Client: The target is a Lon proteolytic domain-containing protein from Mesangiospermae.

Target sequence: MISSFLEFPIPNNVAFIGEIGLGGELRMVPKMEKRVSTVAKLGYKKCVVPKLAEKSLEGLDFGEIEILACKNLKEVINTVFVADG

Starting binder: SPELSDKEFDALVEASAKRLLKARKNRKKKKLPPPGKMVAEIDNLPKNLKEARKWAKVIIRSAAEVAKENGVSVRTVLRFAMNFLAGGYADDDQ

Folding the sequences together gives this model.
């Protein structure tokens, strides 16, 4: 992999869970809590989820993983692309 | 303000659509990558080329907006976005 020649850093340890609509909107999926827990146990540091899923995850302890709620695909790309701040 | 030409846009749609179909096929392997990679568990990846083209257009438009806001090329953002959305499987044959 020749990541040192890219304009963007190659992100790592980031997961996404959801559905993507043809308007770019993110949609929730069944068992969001279980699926987030699974990626947290695998050692992922960030998990991007649909904004509407934020309430179903509220108050749950997934350890060190950071939950990043996004409304649409543009936000996902921005979050993953520039989120290391 | 330069945008992708129609020919460039069409080529990106076709290439991206094919990657999305491959990503759907690869998900049958049920193998998550080791830590240090990206994974997108997208439940509604397109089933056929017609749907994949619609998906590709959404991704390319989103990538173009991000590219404009960050002063980088659409192709750079699209490559990154496709690696995230359609990559991240143990099978790394691209």
């Amino acid at each position: 992999m020749i990541s040192s020649f890219l304009e963007f850093p190659i992100p790592n340890n980031v997961a996404f869970i959801g559905e993507i609509g043809l308007g770019g909107e993110l949609r929730m999926v069944p068992k969001m809590e279980k699926r987030v827990s699974t990626v947290a146990k695998l050692g992922y540091k960030k998990c991007v989820v649909p904004k509407l899923a934020e309430k179903s995850l509220e108050g749950l302890d997934f350890g060190e993983i950071e939950i990043l709620a996004c409304k649409n695909l543009k936000e996902v790309i921005n979050t993953v692309f520039v989120a290391d701040g | 303000s330069p945008e992708l030409s129609d020919k460039e846009f069409d080529a990106l749609v076709e290439a991206s659509a094919k990657r999305l179909l491959k990503a759907r096929k690869n998900r049958k392997k049920k193998k998550l990558p080791p830590p240090g990679k990206m994974v997108a568990e997208i439940d509604n990846l397109p089933k056929n080329l017609k749907e994949a083209r619609k998906w590709a257009k959404v991704i390319i438009r989103s990538a173009a907006e991000v590219a404009k806001e960050n002063g980088v090329s659409v192709r750079t953002v699209l490559r990154f976005a496709m690696n995230f959305l359609a990559g991240g499987y143990a099978d790394d044959d691209q």

Consultant: All structures and binding changes here are computed predictions, not measurements.

Client: Is the P35A+K54D candidate predicted to be the better binder?

Consultant: No, predicted comparable, so the starting design remains the template. In a binder loop, Pro35 only grazes target Asn13 and Leu42, while Ala35 rests against target Gly43. In the second helix, Asp54 meets target Leu22 as Lys54 does, suggesting that this contact needs no particular charge.

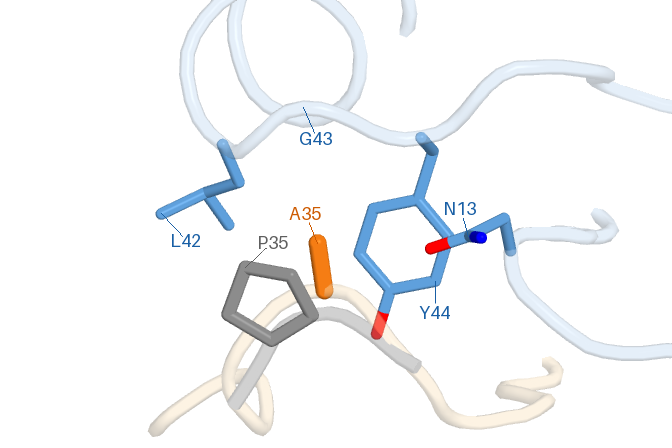
P35A near target Asn13, Leu42 and Gly43, with the old side chain gray, the new one orange and target residues blue. Only one of the repeated predictions is pictured each time, with dashes for its possible hydrogen bonds; only those that persist from model to model count as bonds in the text.

Client: How would binding shift with E41M+A81L?

Consultant: It would likely weaken. On the binder's strand, Met41 keeps the backbone hydrogen bonds to target Phe16 and Gly18 but loses the salt bridge to Arg35. In the third helix, Leu81 still touches target Ile77, yet the second helix loses contacts with target Leu73, Lys74 and Asn78. The bulkier leucine may push it away.

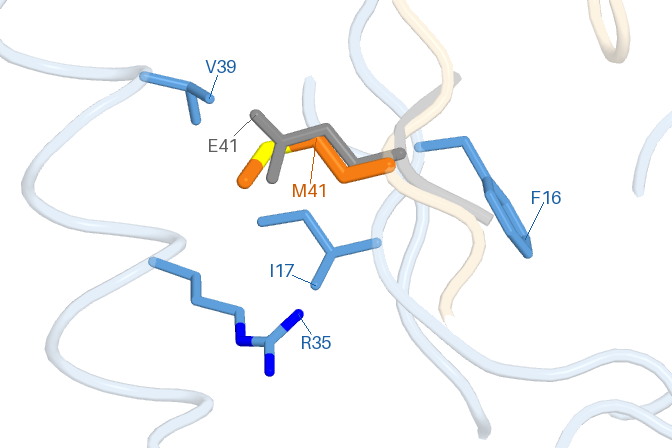
E41M beside target Phe16, Ile17 and Arg35.

Client: Is the binder improved by P33I+L85T?

Consultant: It appears not; predicted binding worsens greatly. Loop position 33 hardly reaches target Tyr44 either way. In the third helix, Leu85 lies against target Leu73, which the shorter, polar Thr85 only brushes. Lost hydrophobic packing is a plausible cause, though the Glu41 salt bridge also disappears.

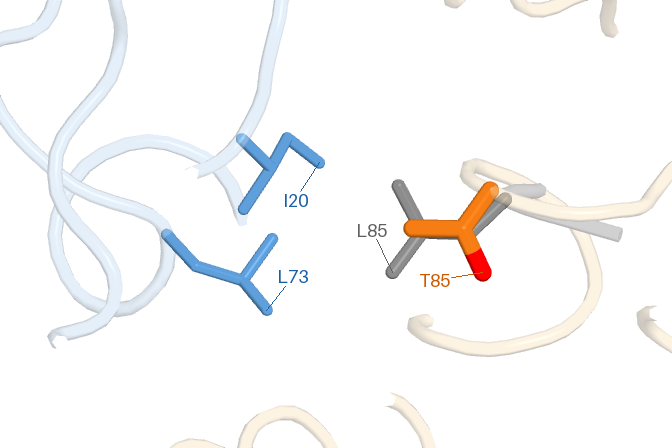
L85T with target Ile20 and Leu73.

Client: Is D43V+F84V predicted to bind better?

Consultant: No, predicted far worse. Just past the binder's strand, Val43 retains contact with target Val29 but loses Asp43's salt bridge to Arg35 and backbone bond to Gly18. In the third helix, Phe84 covers target Val14, Phe16, Val76 and Val80, whereas Val84 scarcely reaches Val76. Either loss could be costly.

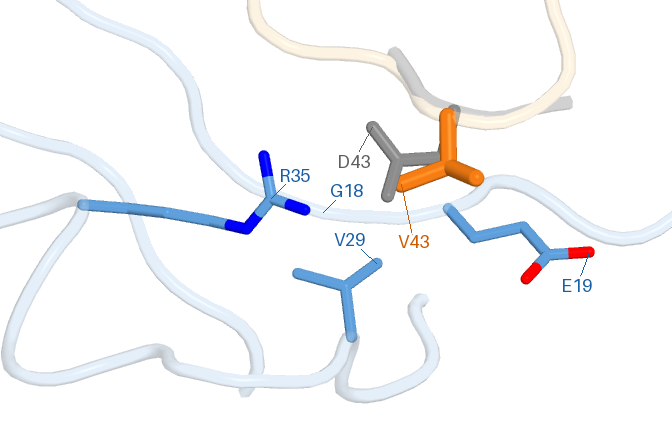
D43V among target Gly18, Glu19, Val29 and Arg35.

Client: What would E65D+F84G do to binding?

Consultant: It would likely weaken. In the second helix, the shorter Asp65 still touches target Lys74 but loses the salt bridge. Gly84 leaves phenylalanine's hydrophobic patch uncovered, and glycine also tends to destabilize helices.

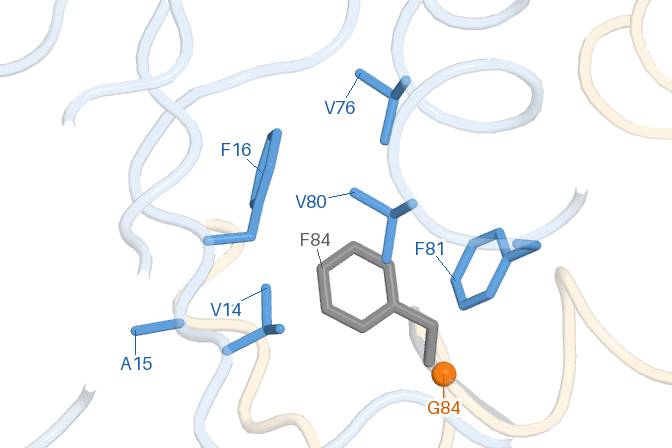
F84G opposite target Val14, Phe16, Val76 and Val80.

Client: Does I59F+V66R improve the binder?

Consultant: It appears not; predicted binding is far worse. In the template's second helix, Ile59 contacts target Leu73, and Val66 contacts target Ile77 and Asn78. Both replacements are larger and might crowd that target helix, but the candidate has no reliable modelled arrangement to show this.

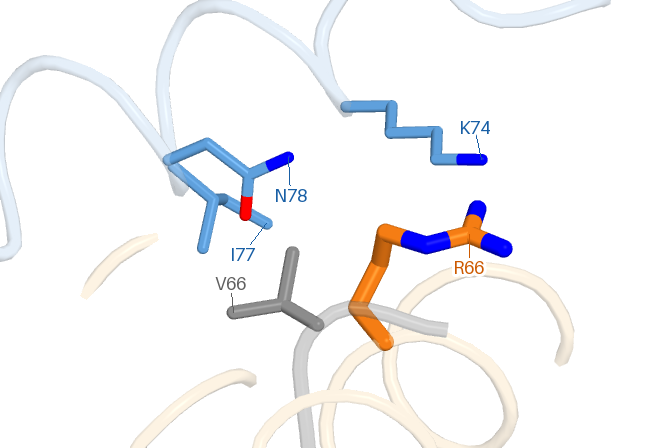
V66R with target Lys74, Ile77 and Asn78.

Client: Is E41Q+N44Q predicted to be the better binder?

Consultant: No, predicted far worse. Gln41 loses the salt bridge and both backbone bonds, and binder Asp43 loses its bond to target Gly18. Gln44, in the following loop, keeps asparagine's hydrogen bond to the target Ile20 backbone. The likely problem is loosened pairing between the binder and target strands.

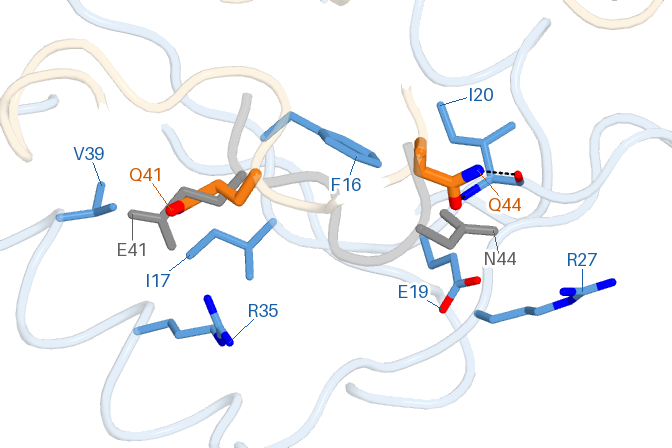
E41Q+N44Q along target Phe16, Ile17, Glu19, Ile20 and Arg35.

Client: How would binding shift with I59V+L85Q?

Consultant: It would likely weaken sharply. Both original side chains lean on target Leu73. Valine is shorter and glutamine polar, so hydrophobic cover may be lost, although the predicted complex is too uncertain to assign new contacts.

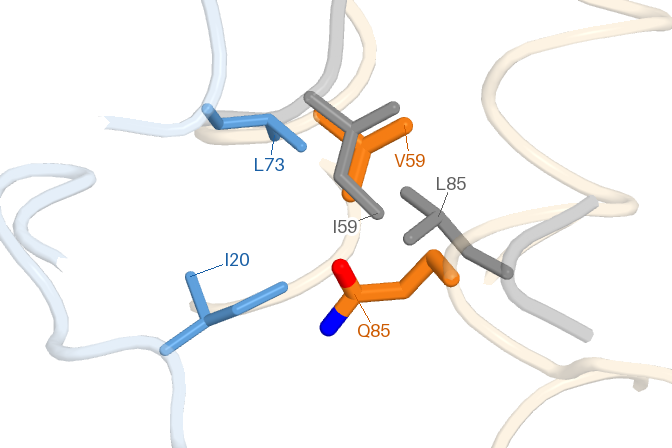
I59V+L85Q near target Ile20 and Leu73.

Client: Is the binder improved by E41M+N70R?

Consultant: It appears so; predicted binding strengthens, and this becomes the template. Met41 gives up the salt bridge but preserves strand pairing and contact with target Ile17. In the second helix, Asn70 hardly reaches target Asn78, while the longer Arg70 hydrogen-bonds to its side chain and backbone. Since E41M fares worse alongside A81L, the partner mutation seems to matter.

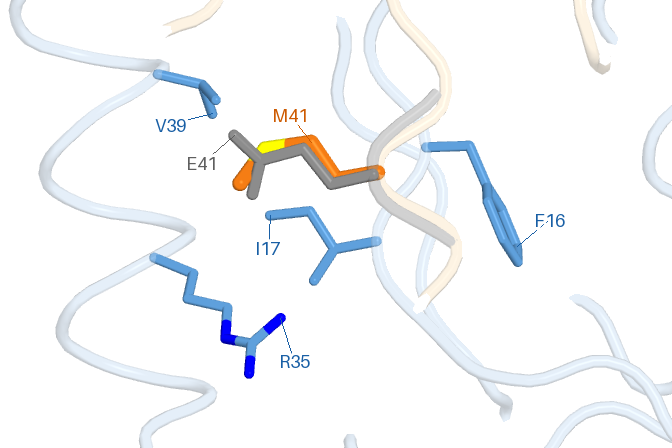
E41M with target Phe16, Ile17, Arg35 and Val39.

Client: Is M41W+R70E predicted to bind better?

Consultant: No, predicted comparable, so the template stands. Trp41 keeps the backbone bonds and spreads onto target Arg35, Thr38 and Val39. Glu70 trades the Asn78 hydrogen bonds for contact with target Phe81 and Val82. Gains and losses may cancel, or both positions may be tolerant.

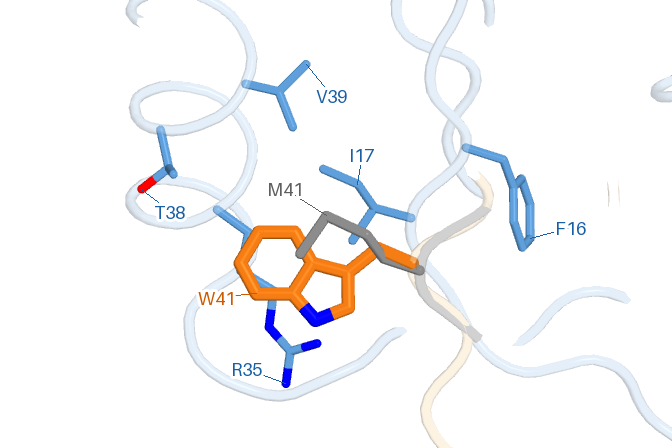
M41W beside target Ile17, Arg35, Thr38 and Val39.

Client: What would A40Q+K54V do to binding?

Consultant: It would likely weaken greatly. On the binder's strand, Gln40 touches target Phe16 as alanine does, but brings polar bulk to a hydrophobic spot. Val54 nearly loses target Leu22, and binder Val58 and Ile59 lose their contacts with Leu22 and Leu73, suggesting a displaced second helix.

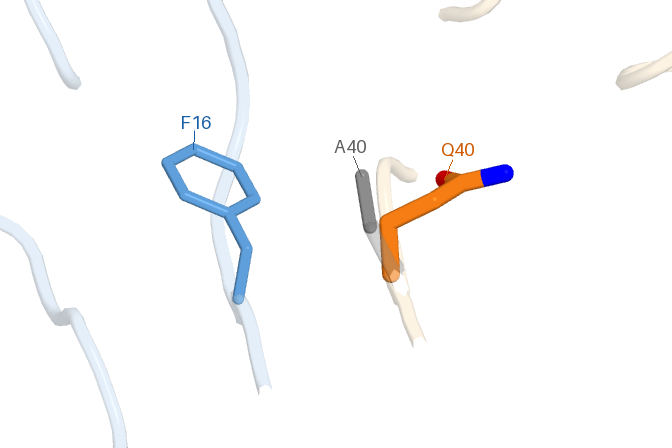
A40Q against target Phe16.

Client: Does N44P+F80W improve the binder?

Consultant: It appears not; predicted binding falls steeply. Pro44 cannot donate a hydrogen bond and loses the link to target Ile20, while binder Met41 and Asp43 both lose their bonds to Gly18. In the third helix, Trp80 keeps target Phe81 but exchanges target Val80 for Ile10. Frayed strand pairing could explain the decline.

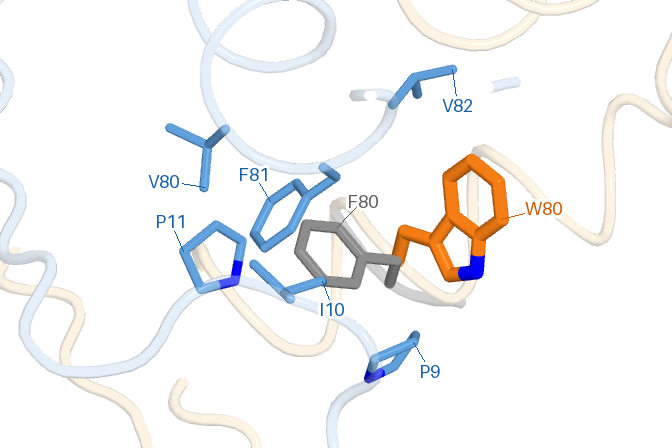
F80W near target Ile10, Pro11, Val80 and Phe81.

Client: Is V77I+L85M predicted to be the better binder?

Consultant: No, predicted far worse. In the binder's third helix, Val77 contacts target Phe81, whereas its isoleucine replacement only skims target Ile77. Met85 keeps target Leu73 and adds Ile20. These modest contact changes do not explain so large a drop.

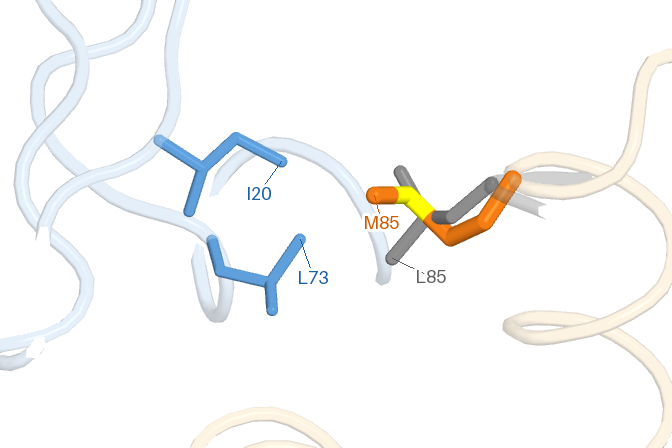
L85M with target Ile20 and Leu73.

Client: How would binding shift with A81G+F84Y?

Consultant: It would likely weaken sharply. Gly81 loses alanine's contact with target Ile77. Tyr84 keeps the aromatic packing and adds a hydrogen bond to the target Ala15 backbone. That bond may not repay burying a hydroxyl, or glycine may unsettle the helix.

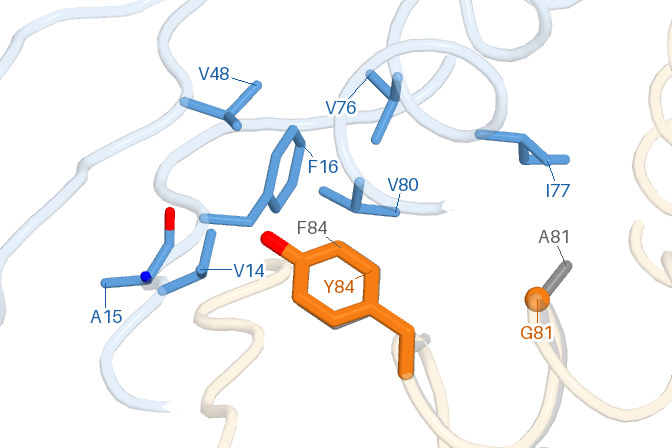
A81G+F84Y facing target Val14, Ala15, Phe16, Val76 and Ile77.

Client: Is the binder improved by V58L+F80V?

Consultant: It appears so; predicted binding strengthens, making this the template. In the second helix, Val58 touches only target Leu22, while Leu58 also reaches Gly24 and Leu73, though binder Ile59 loses Leu73. The binder's smaller Val80 still contacts target Val80 and Phe81. Leucine probably fills its hydrophobic space better, but neither mutation is tested alone.

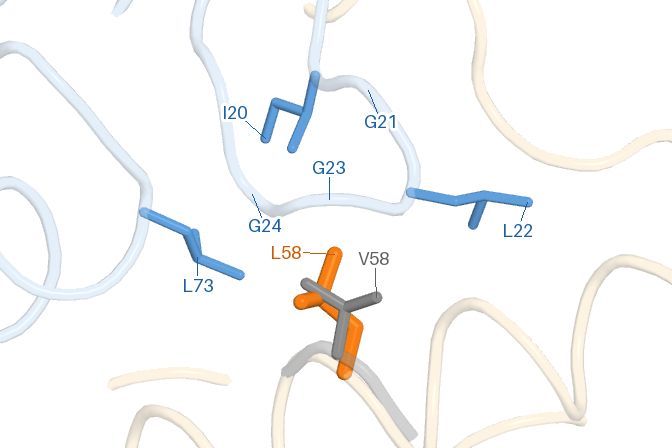
V58L among target Leu22, Gly24 and Leu73.

Client: Is L58Q+V66A predicted to bind better?

Consultant: No, predicted far worse. Gln58 keeps leucine's neighbors and adds target Gly23, but puts an amide between target Leu22 and Leu73. Ala66 largely loses valine's contact with target Ile77 and Asn78. Both changes plausibly erode hydrophobic packing.

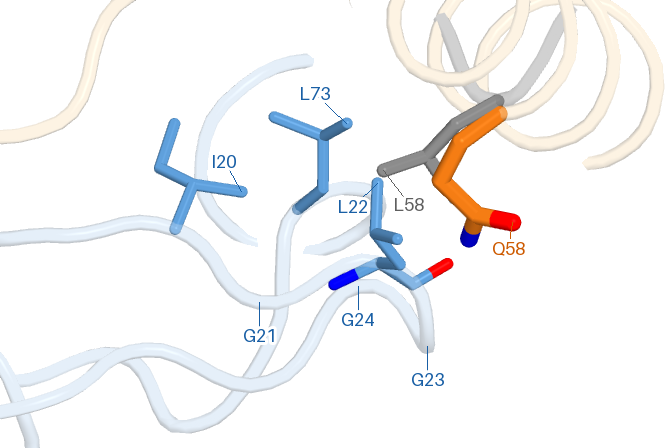
L58Q beside target Leu22, Gly23, Gly24 and Leu73.

Client: What would M41H+S62D do to binding?

Consultant: It would likely weaken. His41 keeps the backbone bond to target Phe16 but loses the one to Gly18, along with packing on Ile17 and Val39. In the second helix, Asp62 leaves serine's partner, target Leu73, and hydrogen-bonds to the Lys74 backbone. That seemingly fails to offset the reduced strand pairing.

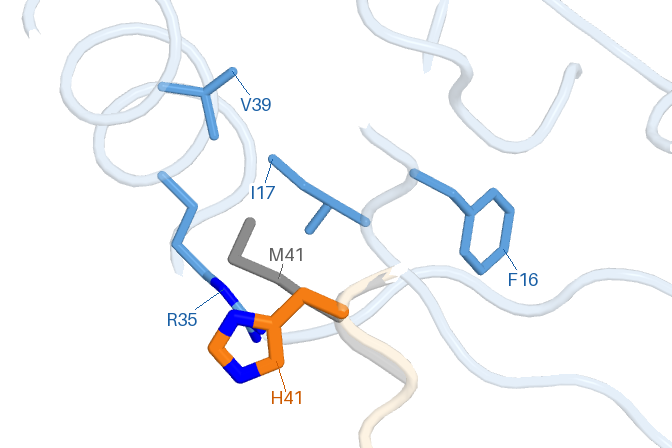
M41H with target Phe16, Ile17, Arg35 and Val39.

Client: Which design is best overall?

Consultant: The one carrying E41M+V58L+N70R+F80V, with a confidently modelled interface and far better predicted binding than the start.

Its sequence: SPELSDKEFDALVEASAKRLLKARKNRKKKKLPPPGKMVAMIDNLPKNLKEARKWAKLIIRSAAEVAKERGVSVRTVLRVAMNFLAGGYADDDQ

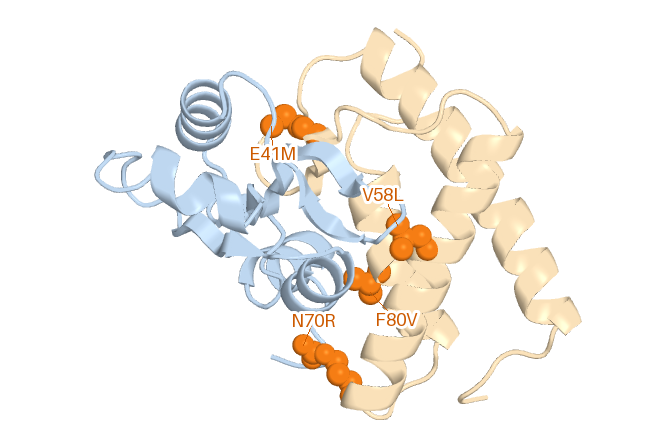
The final complex, with the target pale blue, the binder pale orange and side chains that differ from the start as orange spheres.

Client: What does this target want from a binder?

Consultant: The predictions favor a strand paired with the target's own, through backbone bonds from binder Val39, Met41 and Asp43 to target Val14, Phe16 and Gly18. Position 41 accommodates methionine or tryptophan without a salt bridge. Binder Asp43 pairs with target Arg35, and Asn44 bonds to target Ile20.

They also favor closely fitted hydrophobic side chains on the binder: Phe84 over target Val14, Phe16, Val76 and Val80; Leu58 and Leu85 at target Leu73; Val66 and the small Ala81 at target Ile77; and Val77 and Val80 at target Phe81. At the edge, binder Glu65 and Glu69 pair with target Lys74, and Arg70 bonds to Asn78, though it seems replaceable.

Since mutations come in pairs, individual blame is uncertain, but the predictions disfavor disturbing strand pairing, replacing Phe84 or Leu85, putting glycine in the third helix, and introducing polar side chains at binder positions 40 and 58.